User: The target is a CesT family type III secretion system chaperone from Pseudomonas entomophila.

Target sequence: MKSVFYSEVLRLHEHVGLSYEGSARDLDFAISVDGKFSVRLTECPTDYLVMSSVLSEVRADLALSLMRLNLVDEVASQYVFAVTSAGERLVIWRRMSEEDLKHHSLRDVFDEFADKCDAVLVGLNAPCC

Starting minibinder: MLRELMREYGLEPLSEEEVFERISRNAFVVDENGIPPTSPEELARVVREHPELFRPLIERLRQ

Co-folded model of the target and the binder:
């Protein structure tokens, strides 16, 4: 059975000049962006496709500041700041349902997500610290 | 489990499913691959391990 997730994943790989060689089910792969970070996509049991990037080690105070932004956005934020279980690395993630992908191509979502990750990395390296 | 955690935080009027959905969609802790909790058991474990990170989100639910 082909899913919307699988079809969109194939189109995404074609778009970036790659071939998807994994299973049509339990999608799980990563795409490197400019050697700066990787974007991982994982099909979860909750019927969402999760897009995430583990970016860098961060101080706890900065991580908390970024995660407070998760709480301010009353509109369902498409991006969530998080940390890994050890609390050492900053993560940005979002999720997509099949309904979301009826209205937005995965390619466009990926490009937007990658731009967000890049902007965050630039901000982490800002001169004013 | 998650139900016991809900009792500890005064979330008992909400269903376990509703608490899971509302916390997990904004999960502040993920695994080493960047994936948020996918079950109530996993969520409860992560919240117990990182209460300081989840307290503001839990307080929002109590409203």
């Amino acid at each position: 059975m082909k899913s919307v997730f699988y079809s969109e994943v194939l189109r995404l790989h074609e778009h970036v000049g790659l071939s998807y060689e994994g299973s049509a089910r339990d999608l799980d792969f990563a795409i490197s962006v400019d050697g700066k970070f990787s974007v991982r996509l994982t099909e979860c049991p909750t019927d969402y496709l999760v897009m995430s990037s583990v970016l860098s080690e961060v101080r706890a105070d900065l991580a908390l500041s970024l995660m407070r932004l998760n709480l301010v956005d009353e509109v369902a934020s498409q991006y969530v700041f998080a940390v890994t279980s050890a609390g050492e690395r900053l993560v940005i993630w979002r999720r997509m349902s099949e309904e979301d992908l009826k209205h937005h191509s995965l390619r466009d979502v990926f490009d937007e997500f990658a731009d967000k990750c890049d902007a965050v990395l630039v901000g982490l390296n800002a001169p004013c610290c | 489990m998650l139900r016991e955690l809900m009792r500890e935080y005064g979330l008992e009027p909400l269903s376990e499913e509703e608490v899971f959905e509302r916390i997990s969609r904004n999960a502040f802790v993920v695994d080493e691959n960047g994936i948020p909790p996918t079950s109530p058991e996993e969520l409860a474990r992560v919240v117990r391990e990182h209460p300081e990170l989840f307290r503001p989100l839990i307080e929002r639910l109590r409203q």

All structures and changes in binding here are computed, not measured.

Claim: the binder variant with R to L at position 25 and L to M at position 57 binds better than the starting design. Agree or disagree?

Reply: Disagree; it is predicted to bind worse. In the binder's second helix, L25 rests against target R95, which R25 only grazed. In the fourth helix, however, M57 loses the hydrophobic contact L57 made with target L71, and binder H50 loses its hydrogen bond to target S85. Either mutation could be responsible, and neither is kept.

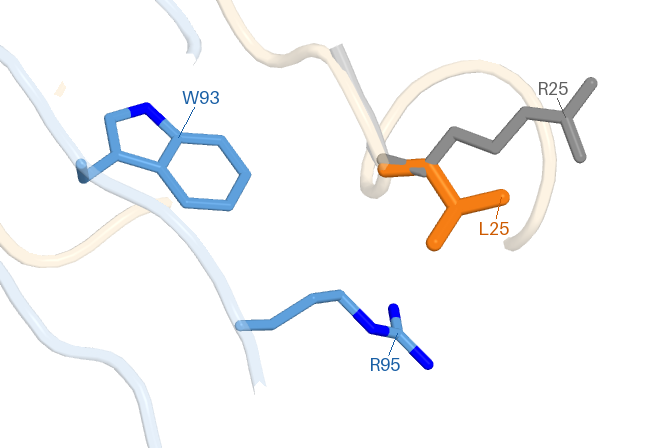
R to L at position 25 near target W93 and R95, with the old side chain gray, the new one orange and target residues blue. Only one of the repeated predictions is pictured each time, with dashes for its possible hydrogen bonds; the text follows the consensus of the predictions, so the two can differ.

User: Consider F to E at position 28. Does it raise, lower, or preserve binding?

Reply: It roughly preserves predicted binding. Loop residue F28 lies against target M67, N70 and L71. E28 leaves L71 but still touches M67, hydrogen-bonds to N70 and keeps the backbone pairing with target V83, suggesting the aromatic ring is dispensable. The starting design remains the running best.

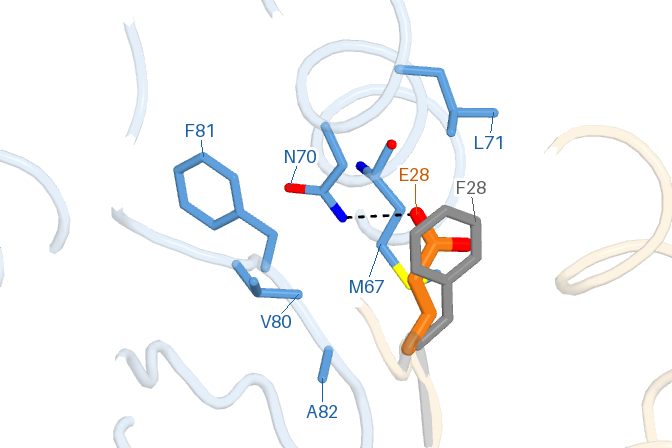
F to E at position 28, beside target M67, N70 and L71.

User: Characterise the binding outcome of F to P at position 28.

Reply: Improved binding, as predicted, and this becomes the running best. P28 gives up target N70 and L71 while retaining M67 and the V83 backbone bond. The contacts don't explain the gain, though proline may help hold the loop in its bound shape.

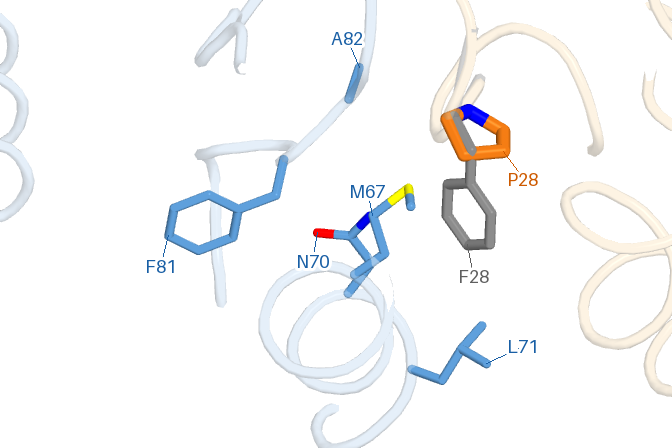
F to P at position 28, beside target M67, N70 and L71.

User: Claim: E to R at position 21 beats the running best. Agree or disagree?

Reply: Disagree; the prediction is about equal, so E21 stays. Reversing the charge on this second-helix residue removes its salt bridge with target R95, which apparently contributes little.

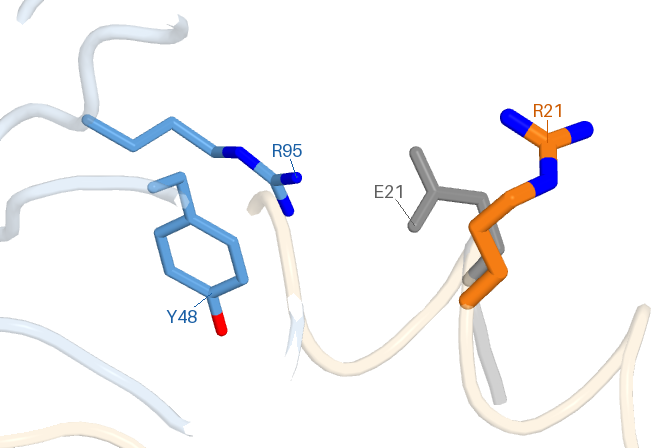
E to R at position 21, near target Y48 and R95.

User: Consider M to G at position 1 with N to R at position 26. Does binding rise, fall or hold?

Reply: It is predicted to rise, and both mutations enter the running best. Position 1 stays clear of the target. In the second helix, N26 only brushed target V80 and W93, whereas R26 lies along E74 and V80 and hydrogen-bonds to the backbone of N70, S77 and Y79. Arginine's reach and hydrogen-bond donors plausibly explain the gain, although its effect is not isolated.

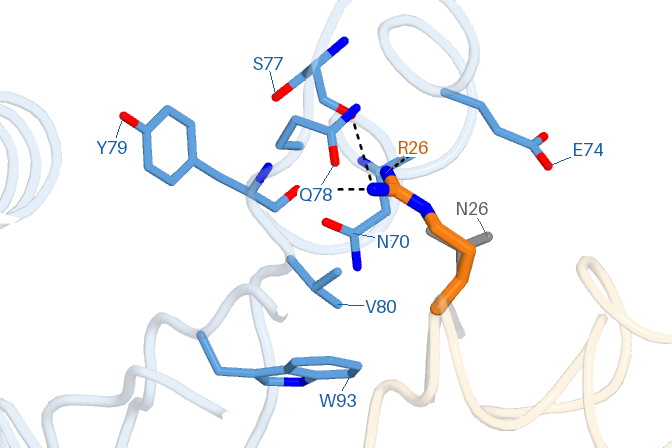
N to R at position 26, among target N70, E74, S77, Y79 and V80.

User: Characterise the outcome of L to I at position 5.

Reply: Essentially unchanged binding is expected. Neither side chain engages the target from this first-helix position, and L5 stays.

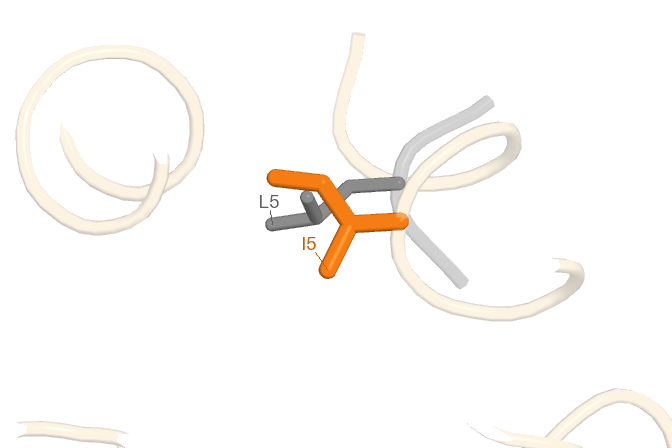
L to I at position 5, with no target residue close enough to draw.

User: Claim: P to G at position 13 with V to A at position 46 improves binding. Agree or disagree?

Reply: Disagree; modelled binding is about equal. These loop and third-helix positions sit off the interface. Binder E21 loses a hydrogen bond to target Y48 at no evident cost, and neither mutation is kept.

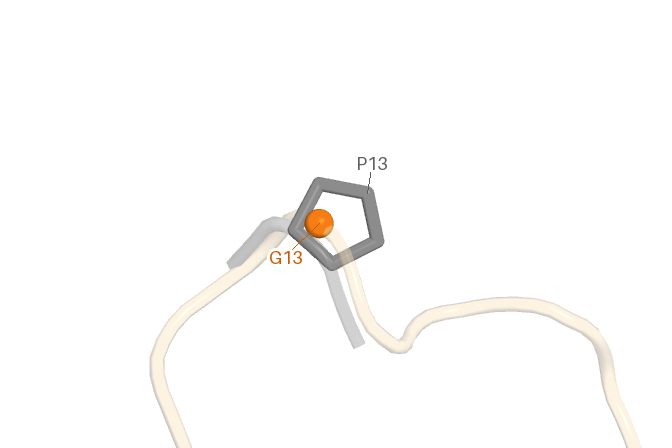
P to G at position 13, with no target residue nearby.

User: Does V to A at position 19 raise, lower, or preserve binding?

Reply: It preserves it, by prediction. Although in the second helix, this position makes no lasting target contact with either side chain. V19 stays.

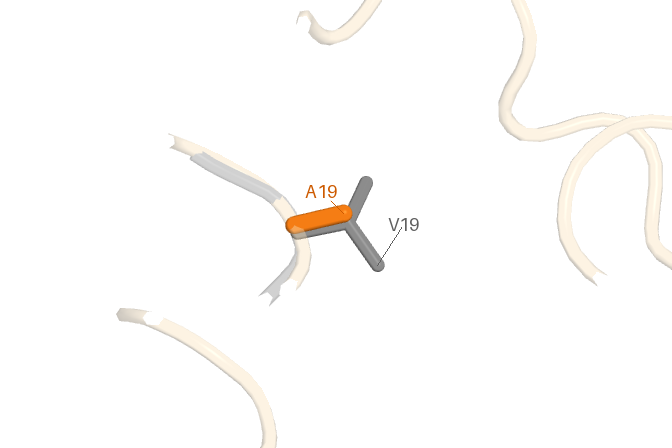
V to A at position 19, with no target residue in range.

User: Characterise the outcome of F to Q at position 20 with I to N at position 35.

Reply: Impaired binding is predicted, so both are dropped. Second-helix F20 leans on target T46, and Q20 does not. Loop residue I35 covers target T42 and V50, while N35 hydrogen-bonds to T42 but leaves V50. Binder N33 also loses its backbone bond to target S52. Lost hydrophobic contact is a likely cause, at either position or both.

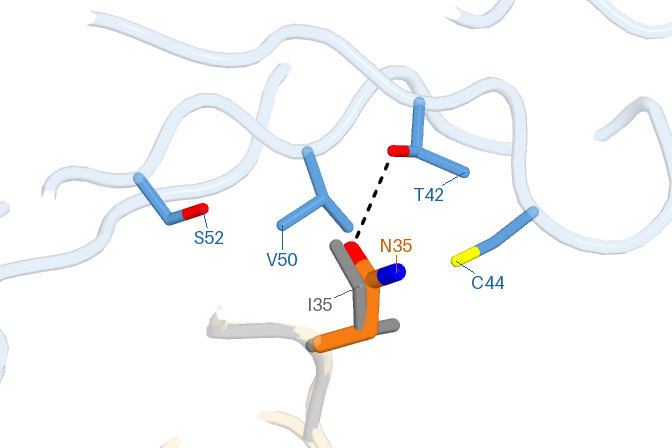
I to N at position 35, near target T42, V50 and S52.

User: Claim: F to L at position 20 with E to N at position 32 makes a better binder. Agree or disagree?

Reply: Disagree; it is computed to bind worse and is set aside. Though hydrophobic, L20 also misses target T46. In the loop, E32 rested against target T84, while N32 only skims T84 and V54. Replacing F20 again accompanies a decline, hinting that its size helps, but the second mutation leaves that uncertain.

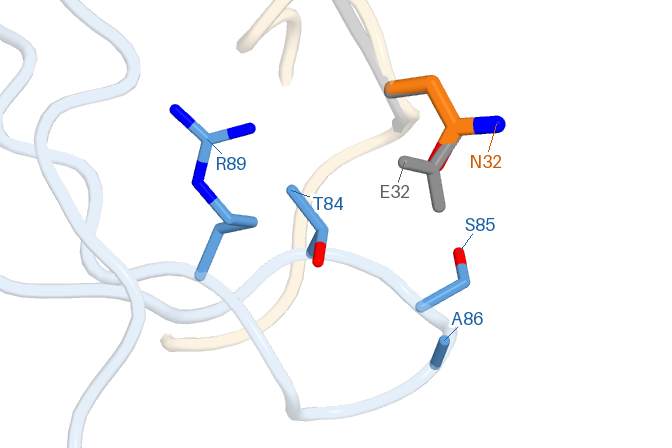
E to N at position 32, near target T84, S85 and R89.

User: Consider E to Y at position 21 with P to T at position 28. Is binding raised, lowered or preserved?

Reply: Roughly preserved in the prediction, so the running best stands. Y21 loses glutamate's bonds to target Y48 and R95. T28 keeps proline's contacts with target M67 and the V83 backbone. A compact side chain may therefore suffice at 28, without proline's rigidity, though the mutations could offset each other.

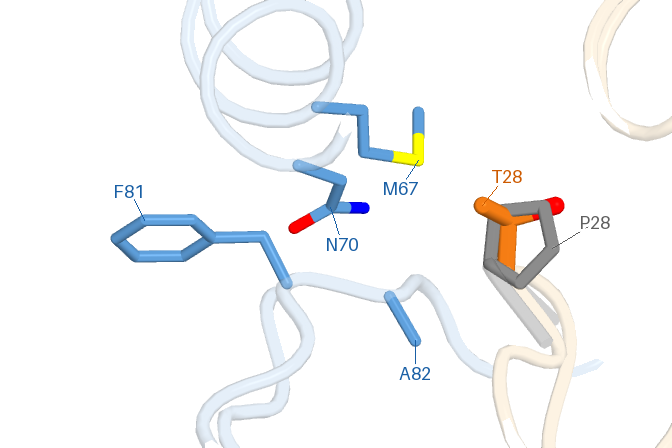
P to T at position 28, beside target M67 and N70.

User: Characterise the outcome of P to G at position 13 alone.

Reply: Predicted binding is about unchanged. Neither residue reaches the target, and the extra loop flexibility seems unimportant. P13 stays.

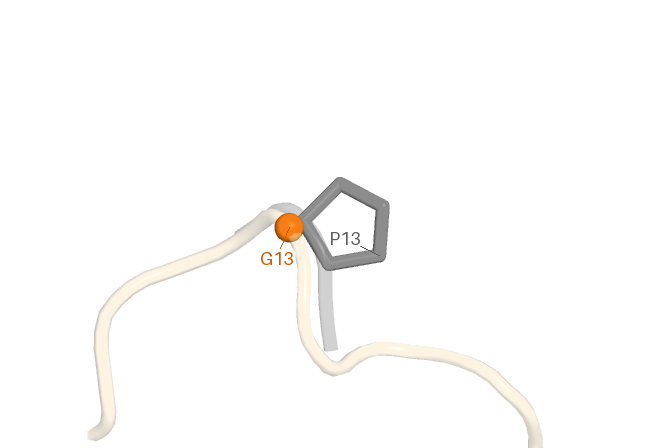
P to G at position 13 as a single mutation, with no target residue nearby.

User: Claim: F to T at position 20 with P to T at position 36 beats the running best. Agree or disagree?

Reply: Disagree; it is predicted to bind far worse and is discarded. F20 touched target T46, and loop residue P36 nestled against target V50 and W93. The variant cannot be placed reliably on the target, so its new contacts are unknown, as is each mutation's share of the loss.

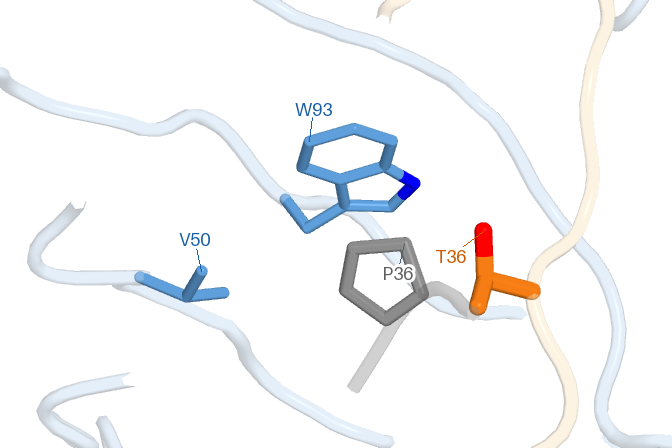
P to T at position 36 near target V50 and W93, with the variant laid onto the earlier design's pose.

User: Consider P to R at position 36. Does it raise, lower, or preserve binding?

Reply: It lowers predicted binding sharply, again leaving no dependable bound arrangement. This time position 36 alone is responsible. A long, charged side chain probably fits poorly against target V50 and W93, and proline may also shape the loop. P36 stays.

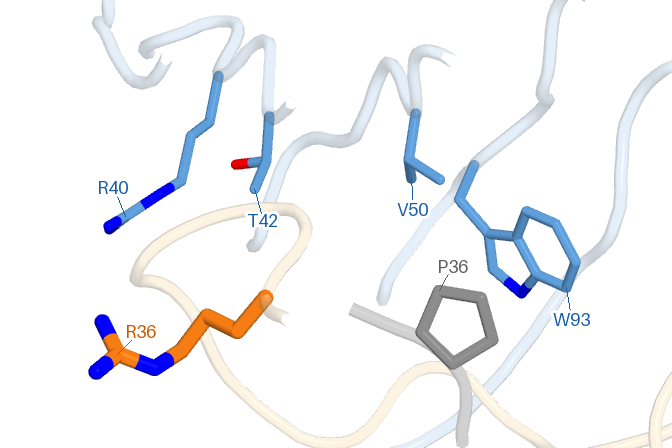
P to R at position 36 near target R40, T42, V50 and W93, overlaid on the earlier design's pose.

User: Characterise the outcome of V to I at position 47.

Reply: Modelled binding barely changes. Both side chains are off the interface in the third helix, and V47 stays.

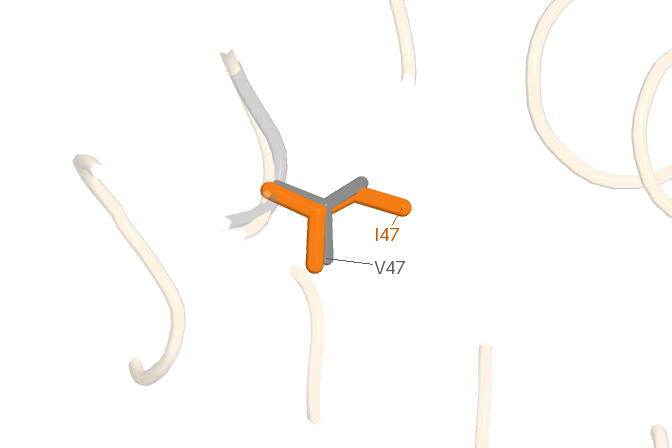
V to I at position 47, with no target residue close enough to show.

User: Claim: R to Q at position 26 with P to L at position 36 is an improvement. Agree or disagree?

Reply: Disagree; predicted binding is far worse, and neither is kept. Q26 retains the backbone bond to target N70 but loses S77, Y79, E74 and V80. L36 still touches target V50 and W93, while binder F20 and V30 lose target T46 and A82. Losing arginine's network, proline's loop constraint, or both could explain the drop.

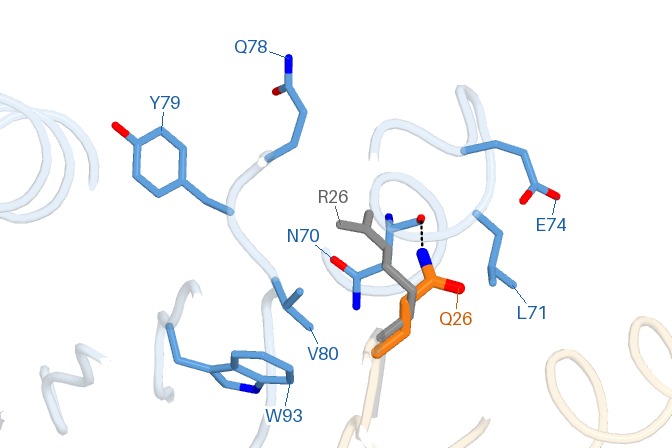
R to Q at position 26, near target N70, E74, Y79 and V80.

User: Which design is best overall, and what does this target want?

Reply: The best carries M to G at position 1, N to R at position 26 and F to P at position 28. It is predicted to bind far better than the start, with a confidently modelled interface.

Final sequence: GLRELMREYGLEPLSEEEVFERISRRAPVVDENGIPPTSPEELARVVREHPELFRPLIERLRQ

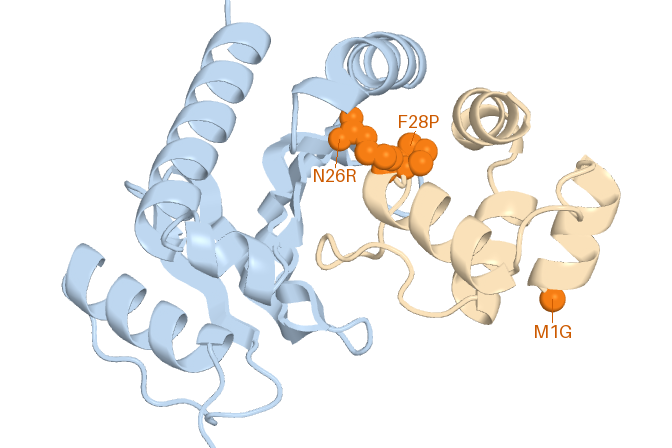
The final complex, with the target pale blue, the binder pale orange and side chains differing from the start as orange spheres.

The predictions favor a binder loop laid along the target's strands, with P28 and V30 bonding to the backbone of target V83, V30 also to S85, and N33 and G34 to S52. Position 28 suits a compact residue against target M67. Proline at 36, against target V50 and W93, has the clearest support: every variant replacing it fares far worse.

From paired mutations, the predictions more tentatively favor arginine at 26, reaching the target backbone at N70, S77 and Y79, a large aromatic at 20 against T46, and a hydrophobic residue at 35 over T42 and V50. Binder L53, P56 and R60 complete the interface along target L64, M67, L71 and E74, but are untested.

The salt bridge from binder E21 appears optional, and the mutations tried at 5, 13, 19, 46 and 47 offer no predicted gain. The changes to avoid are replacing P36 and, less certainly, shortening R26, shrinking F20 or making position 35 polar.